Engineer: The binder covers several loops and part of a helix on the U-box domain of rice U-box domain-containing protein 4.

The target is: SVPKEFSCPISLDLMRDPVVASTGQTYDRPSIIQWIEEGHSTCPNSGQTLADHRLVPNRALRSLISQWCGVYGLQ

The starting minibinder is: SRARRASRKIVTAIENVIASGGPAIKVVIMHIKKVKKLSAKDRRIILKDVKKARRKYAGSGFDDVFDEVEKALQ

A model of the two together, with the target as the first chain:
Amino acid sequence: SVPKEFSCPISLDLMRDPVVASTGQTYDRPSIIQWIEEGHSTCPNSGQTLADHRLVPNRALRSLISQWCGVYGLQ
Amino acid sequence: SRARRASRKIVTAIENVIASGGPAIKVVIMHIKKVKKLSAKDRRIILKDVKKARRKYAGSGFDDVFDEVEKALQ
Repeated sequence: SVPKEFSCPISLDLMRDPVVASTGQTYDRPSIIQWIEEGHSTCPNSGQTLADHRLVPNRALRSLISQWCGVYGLQ
Repeated sequence: SRARRASRKIVTAIENVIASGGPAIKVVIMHIKKVKKLSAKDRRIILKDVKKARRKYAGSGFDDVFDEVEKALQ
């Protein structure tokens, strides 16, 4: 099964484009964008306020997810 | 199946509320909106799994969360 660290806390699906929010938590880009657009200003799991809406690619996690998918034939 | 995937997601969302408290409730609400759009047959499958999860967490103090999810699936 998909390791929890590869699942988005919002969508609960495998992340395709992991990004780090201002709180340091990682989400799938489309899910966190929709979350913010719906008017939520806090992280889903921690409740910590998002200081801004900047999203930085989590390249290390994307690499780990890609490697995991390659081993199990997921793409 | 879509019903089985939806079951896992809504049960996981509830478990996150139990583990981390109130902040995760907004994720539960989002997934409730998604499951309300499913067929009656699919909602019954999901309801069975939610009731199973409710028994697992009996006495945890989160009956109101389970009440709202079950109401949405009926």

Where do they meet?

Analyst: All structures and outcomes here are computed predictions, not measurements. The binder's helix 1 meets target Leu12 and Asp13, while helix 2 lies across target Ile10, Leu12, Trp35 and Ser46.

Engineer: Binder Lys26, in helix 2, rests on target Trp35; binder Ala19 in helix 1 and Gly21 in a loop make no lasting contact. With A19E+G21K+K26E, does the binder become less sticky?

Analyst: Yes, it is predicted to be less sticky. Glu26 meets target Trp35 and His40, and Lys21 grazes target Asn45. These contacts don't explain the loss.

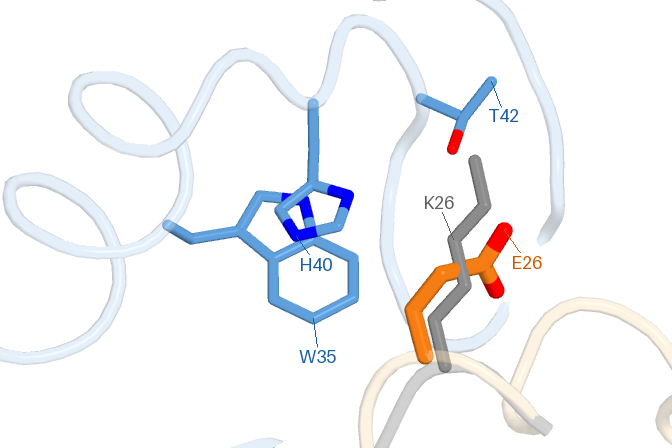
K26E beside target Trp35, His40 and Thr42, with the old side chain gray, the new one orange and target residues blue. Here and below, any dashes link polar atoms that lie close in one sampled model; a bond that most other predictions lack is treated as absent in the text.

Engineer: Binder Met30, in helix 2, touches target Ile10; binder Lys51, in helix 3, is off the interface. Does M30W+K51R make a weaker binder?

Analyst: No, a slightly stronger one is predicted, and it becomes the incumbent, the design to build on. Trp30 spans target Ile10, Ser11, Gln34 and Trp35, while Arg51 makes no contact. The broad indole ring probably covers this patch more fully.

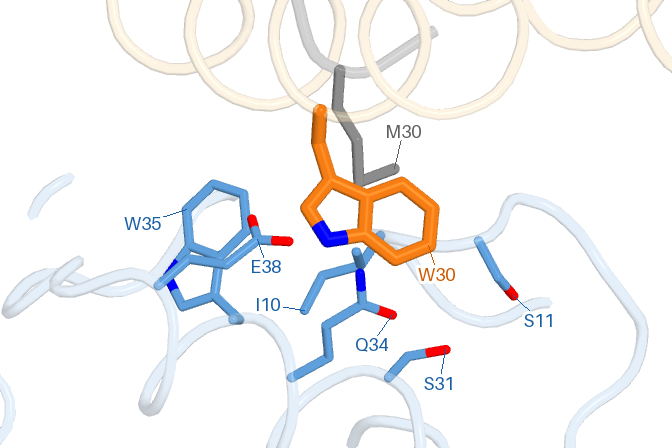
M30W among target Ile10, Ser11, Gln34 and Trp35.

Engineer: Binder Trp30 covers that patch, and Lys26 touches target Trp35 and now hydrogen-bonds to target Thr42. How would binding shift with K26W+W30N?

Analyst: It is expected to weaken greatly, and the binder cannot be placed reliably. Small, polar asparagine may leave the hydrophobic patch uncovered, though either replacement could be responsible.

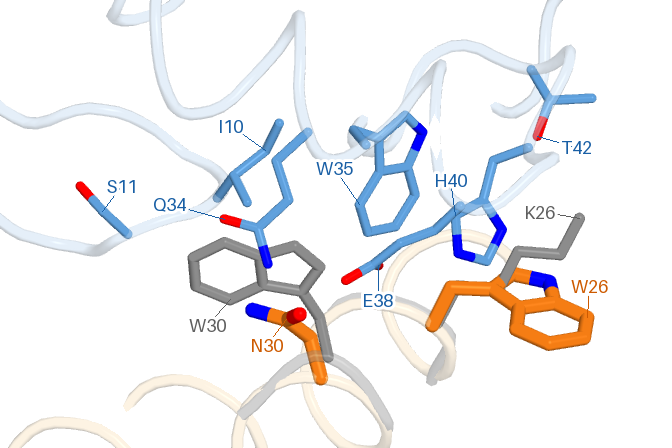
K26W+W30N near target Ile10, Gln34, Trp35 and His40.

Engineer: Would S20K+K26Y make the binder better? Its Ser20, in helix 1, has no steady partner, and Lys26 meets target Trp35 and Thr42.

Analyst: Probably not; predicted binding looks about the same, so the incumbent stays. Tyr26 lies against target Trp35 and His40, perhaps offsetting the lost hydrogen bond, and Lys20 brushes target Asn45.

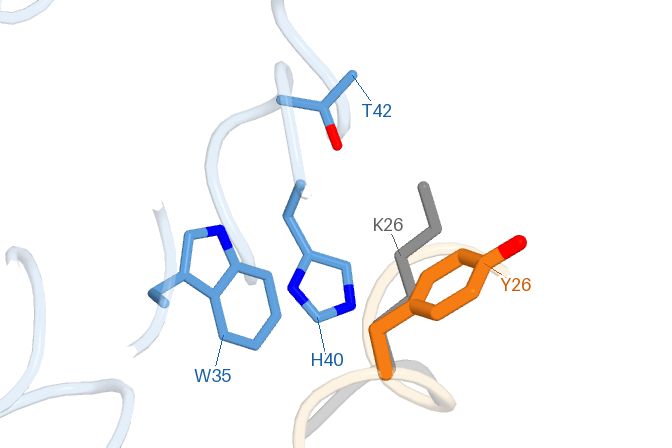
K26Y beside target Trp35, His40 and Thr42.

Engineer: In binder helix 2, Pro23 rests on target Ser46 and Ala24 grazes target Pro44; Val69, in helix 4, makes no contact. Estimate whether P23R+A24E+V69A improves, impairs or maintains binding.

Analyst: It likely maintains modelled binding, and isn't kept. Arg23 finds no stable partner, Glu24 only grazes target Pro44, and binder Trp30 slips off target Trp35. The new charges seem to add little here.

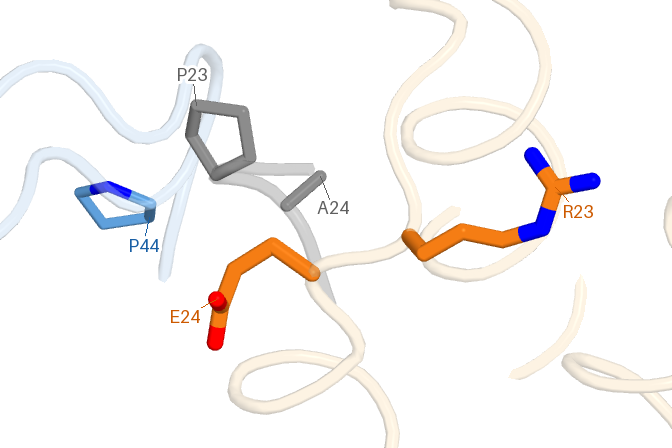
P23R+A24E near target Pro44, with the old binder laid onto the new pose.

Engineer: K26D+W30F replaces the lysine on target Trp35 and Thr42, and the tryptophan on target Ile10, Ser11, Gln34 and Trp35. Is this variant less sticky?

Analyst: Yes, in the prediction. Asp26 meets target Trp35 and His40, while Phe30 loses target Ser11 and gains Glu38. The smaller ring may fit less well, but its effect isn't isolated.

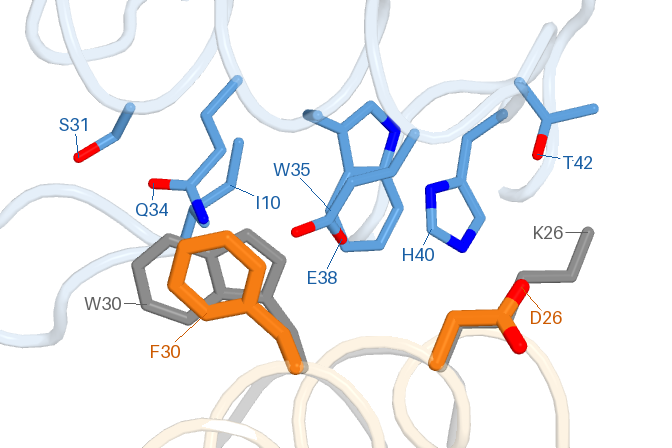
K26D+W30F among target Ile10, Gln34, Trp35, Glu38 and His40.

Engineer: Binder Lys9, in helix 1, forms a salt bridge with target Asp13. In helix 2, Lys26 meets target Trp35 and Thr42, and Val27 nestles among target Ile10, Trp35 and Pro44. Does K9L+K26Y+V27L weaken the binder?

Analyst: Yes, it is predicted to be far weaker, with no trustworthy bound arrangement. Tyr26 is tolerated in an earlier variant, so suspicion falls on the lost charge pair or on crowding by the longer Leu27.

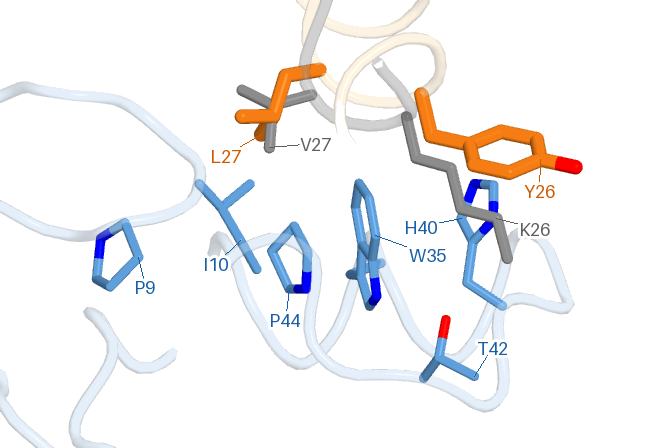
K26Y+V27L near target Ile10, Trp35, His40 and Pro44.

Engineer: How would binding shift with P23A+K26D+V28L, all in helix 2? Pro23 touches target Ser46, Lys26 touches target Trp35 and Thr42, and Val28 has no target partner.

Analyst: It is predicted to strengthen, making this the incumbent. Asp26 sits against target Trp35 and His40, Ala23 skims target Pro44 and Asn45, and Leu28 makes no contact. A short carboxylate may suit those rings' polar edges, although Asp26 alongside Phe30 fares worse, so context matters.

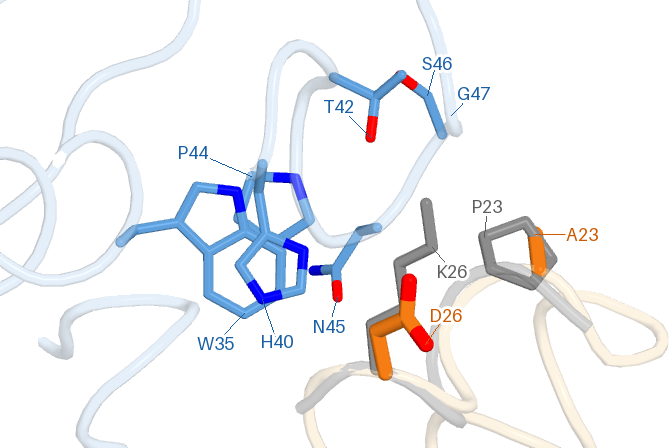
P23A+K26D near target Trp35, His40, Pro44, Asn45 and Ser46.

Engineer: Binder Ser20 now grazes target Asn45, Ala23 skims the same loop, and Asp26 meets target Trp35 and His40. Would S20H+A23L+D26H be better?

Analyst: Probably not; the prediction looks worse. Leu23 reaches target Ser46, but His20 makes no contact, His26 only brushes target Trp35, and binder Val27 leaves target Pro44. Looser central packing may outweigh a new hydrogen bond from binder Lys34 to target Gln34.

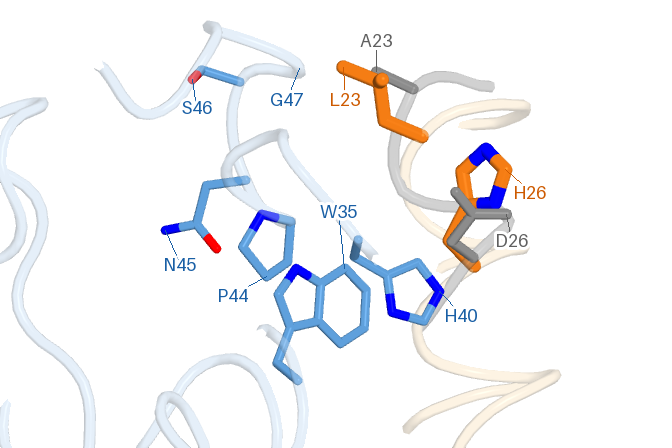
A23L+D26H near target Trp35, His40, Pro44 and Ser46.

Engineer: Binder Thr12, in helix 1, touches target Leu12; Asp26 meets target Trp35 and His40; Ala72, in helix 4, is off the interface. Does T12E+D26F+A72L improve, impair or maintain binding?

Analyst: It likely impairs computed binding. Yet Glu12 keeps target Leu12 and adds a salt bridge to target Lys4, and Phe26 keeps both ring contacts. The contacts don't account for it; losing aspartate's charge might.

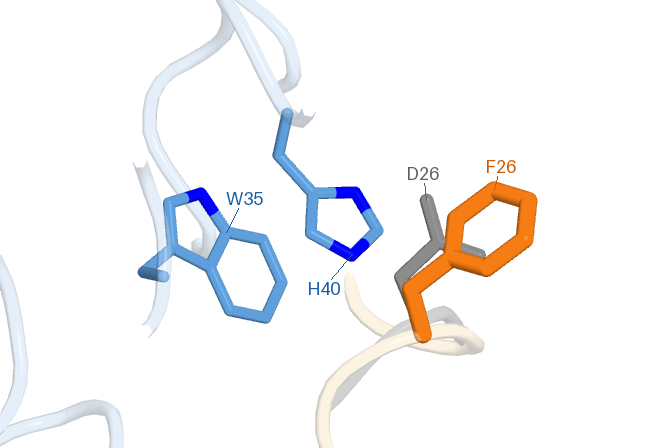
D26F beside target Trp35 and His40.

Engineer: Binder Ala23 and Ala24 only skim target Pro44 and Asn45, and Ile29, also in helix 2, makes no contact. With A23R+A24E+I29E, does the binder become less sticky?

Analyst: No, it is predicted to become stickier, and this is the new incumbent. Arg23 hydrogen-bonds to the backbone of target Asn45, Glu24 leans on that residue, and Glu29 stays off the interface. The longer side chains may secure the loop. The same pair brings no gain in P23R+A24E+V69A, so the surrounding replacements probably matter.

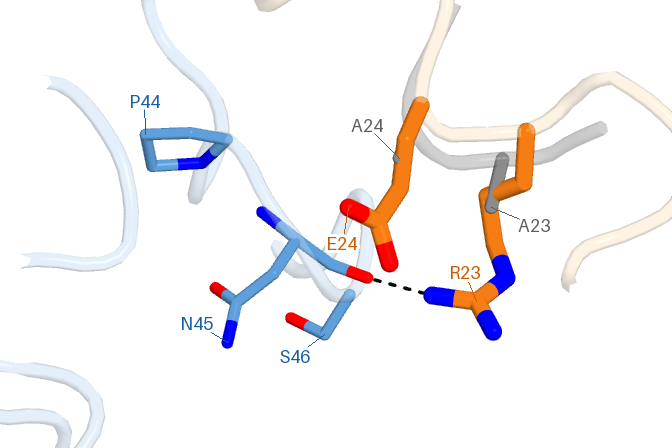
A23R+A24E beside target Pro44, Asn45 and Ser46.

Engineer: How would binding shift with E24A+D26L+W30M? Glu24 touches target Asn45, Asp26 meets target Trp35 and His40, and Trp30 spans target Ile10, Ser11, Gln34 and Trp35.

Analyst: It is expected to weaken sharply. Ala24 and Leu26 keep the same partners, but Met30 reaches only target Ile10. Since introducing Trp30 comes with only a slight gain, removing the carboxylates probably contributes too.

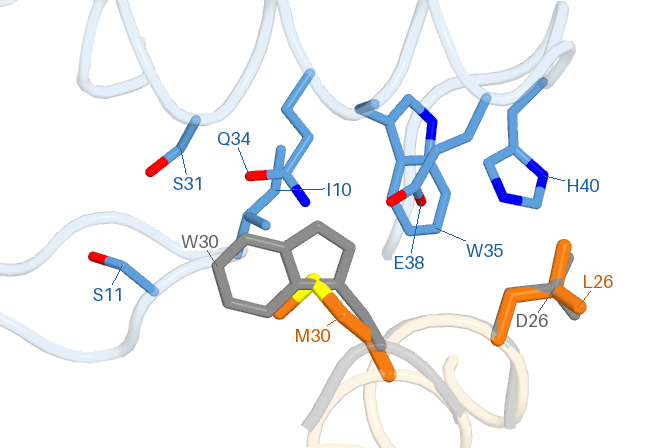
D26L+W30M among target Ile10, Ser11, Gln34, Trp35 and His40.

Engineer: The binder's own Ile10, in helix 1, has no target contact; its Thr12 touches target Leu12, and its Glu24 touches target Asn45. Would I10L+T12I+E24Q make it better?

Analyst: Probably not; modelled binding looks worse. Leu10 makes no contact and Ile12 keeps target Leu12, while Gln24 merely brushes target Pro44 and Asn45. A looser hold on that loop is one possible cause.

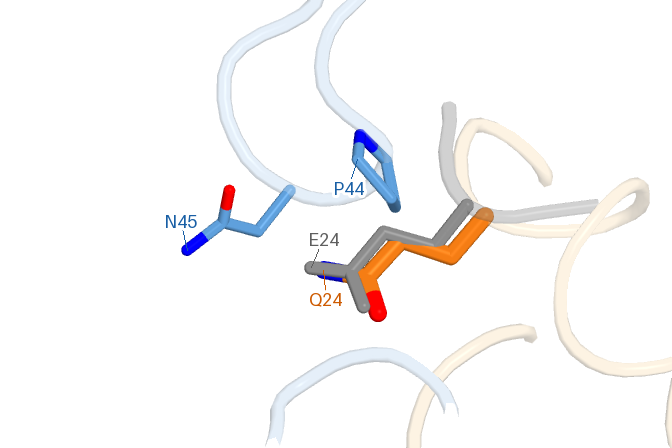
E24Q beside target Pro44 and Asn45.

Engineer: E24F+D26L+K33H replaces the glutamate on target Asn45, the aspartate on target Trp35 and His40, and a helix 2 lysine with no target partner. Estimate whether it improves, impairs or maintains binding.

Analyst: It is predicted to impair it severely. Phe24 keeps target Asn45 and His33 grazes target Glu38, but Leu26 loses target His40 and binder Trp30 loses target Ser11. Again, hydrophobic groups seem poor substitutes for the two carboxylates.

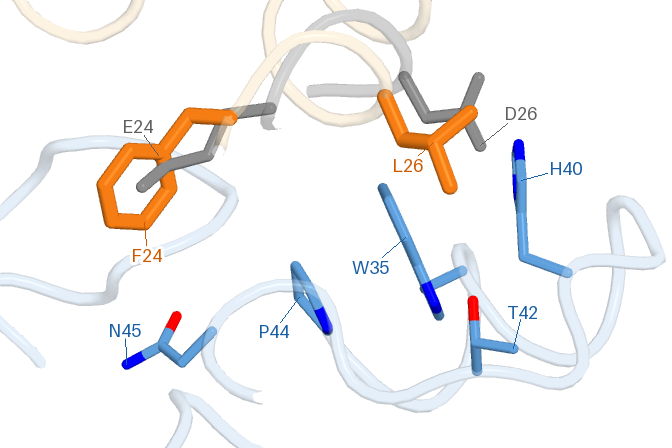
E24F+D26L near target Trp35, His40, Pro44 and Asn45.

Engineer: Which design is best overall?

Analyst: The one carrying P23R+A24E+K26D+V28L+I29E+W30 in place of Met30, along with K51R. It is predicted to bind far better than the start, with moderate confidence in its interface.

Its sequence is: SRARRASRKIVTAIENVIASGGREIDVLEWHIKKVKKLSAKDRRIILKDVRKARRKYAGSGFDDVFDEVEKALQ

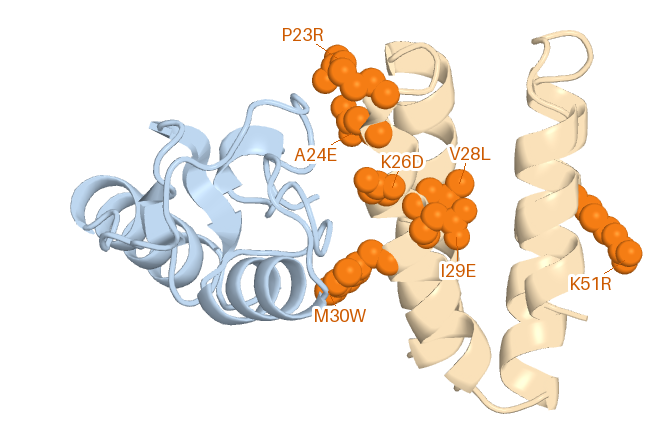
The final complex, with the target pale blue, the binder pale orange and side chains that differ from the start as orange spheres.

Engineer: What does this target want from a binder?

Analyst: The predictions favor a hydrophobic center on helix 2: compact Val27 against target Ile10, Trp35 and Pro44, and broad Trp30 across target Ile10, Ser11, Gln34 and Trp35. Binder His31, never varied, hydrogen-bonds to the backbone of target Ile10.

Around that center they favor polar side chains: Asp26 by target Trp35 and His40, Arg23 and Glu24 at target Asn45, Lys9 paired with target Asp13, and Thr12 on target Leu12. They disfavor variants that shrink Trp30, make Asp26 hydrophobic, or enlarge Val27 while removing Lys9. Because every variant combines replacements, each single-position preference remains an inference.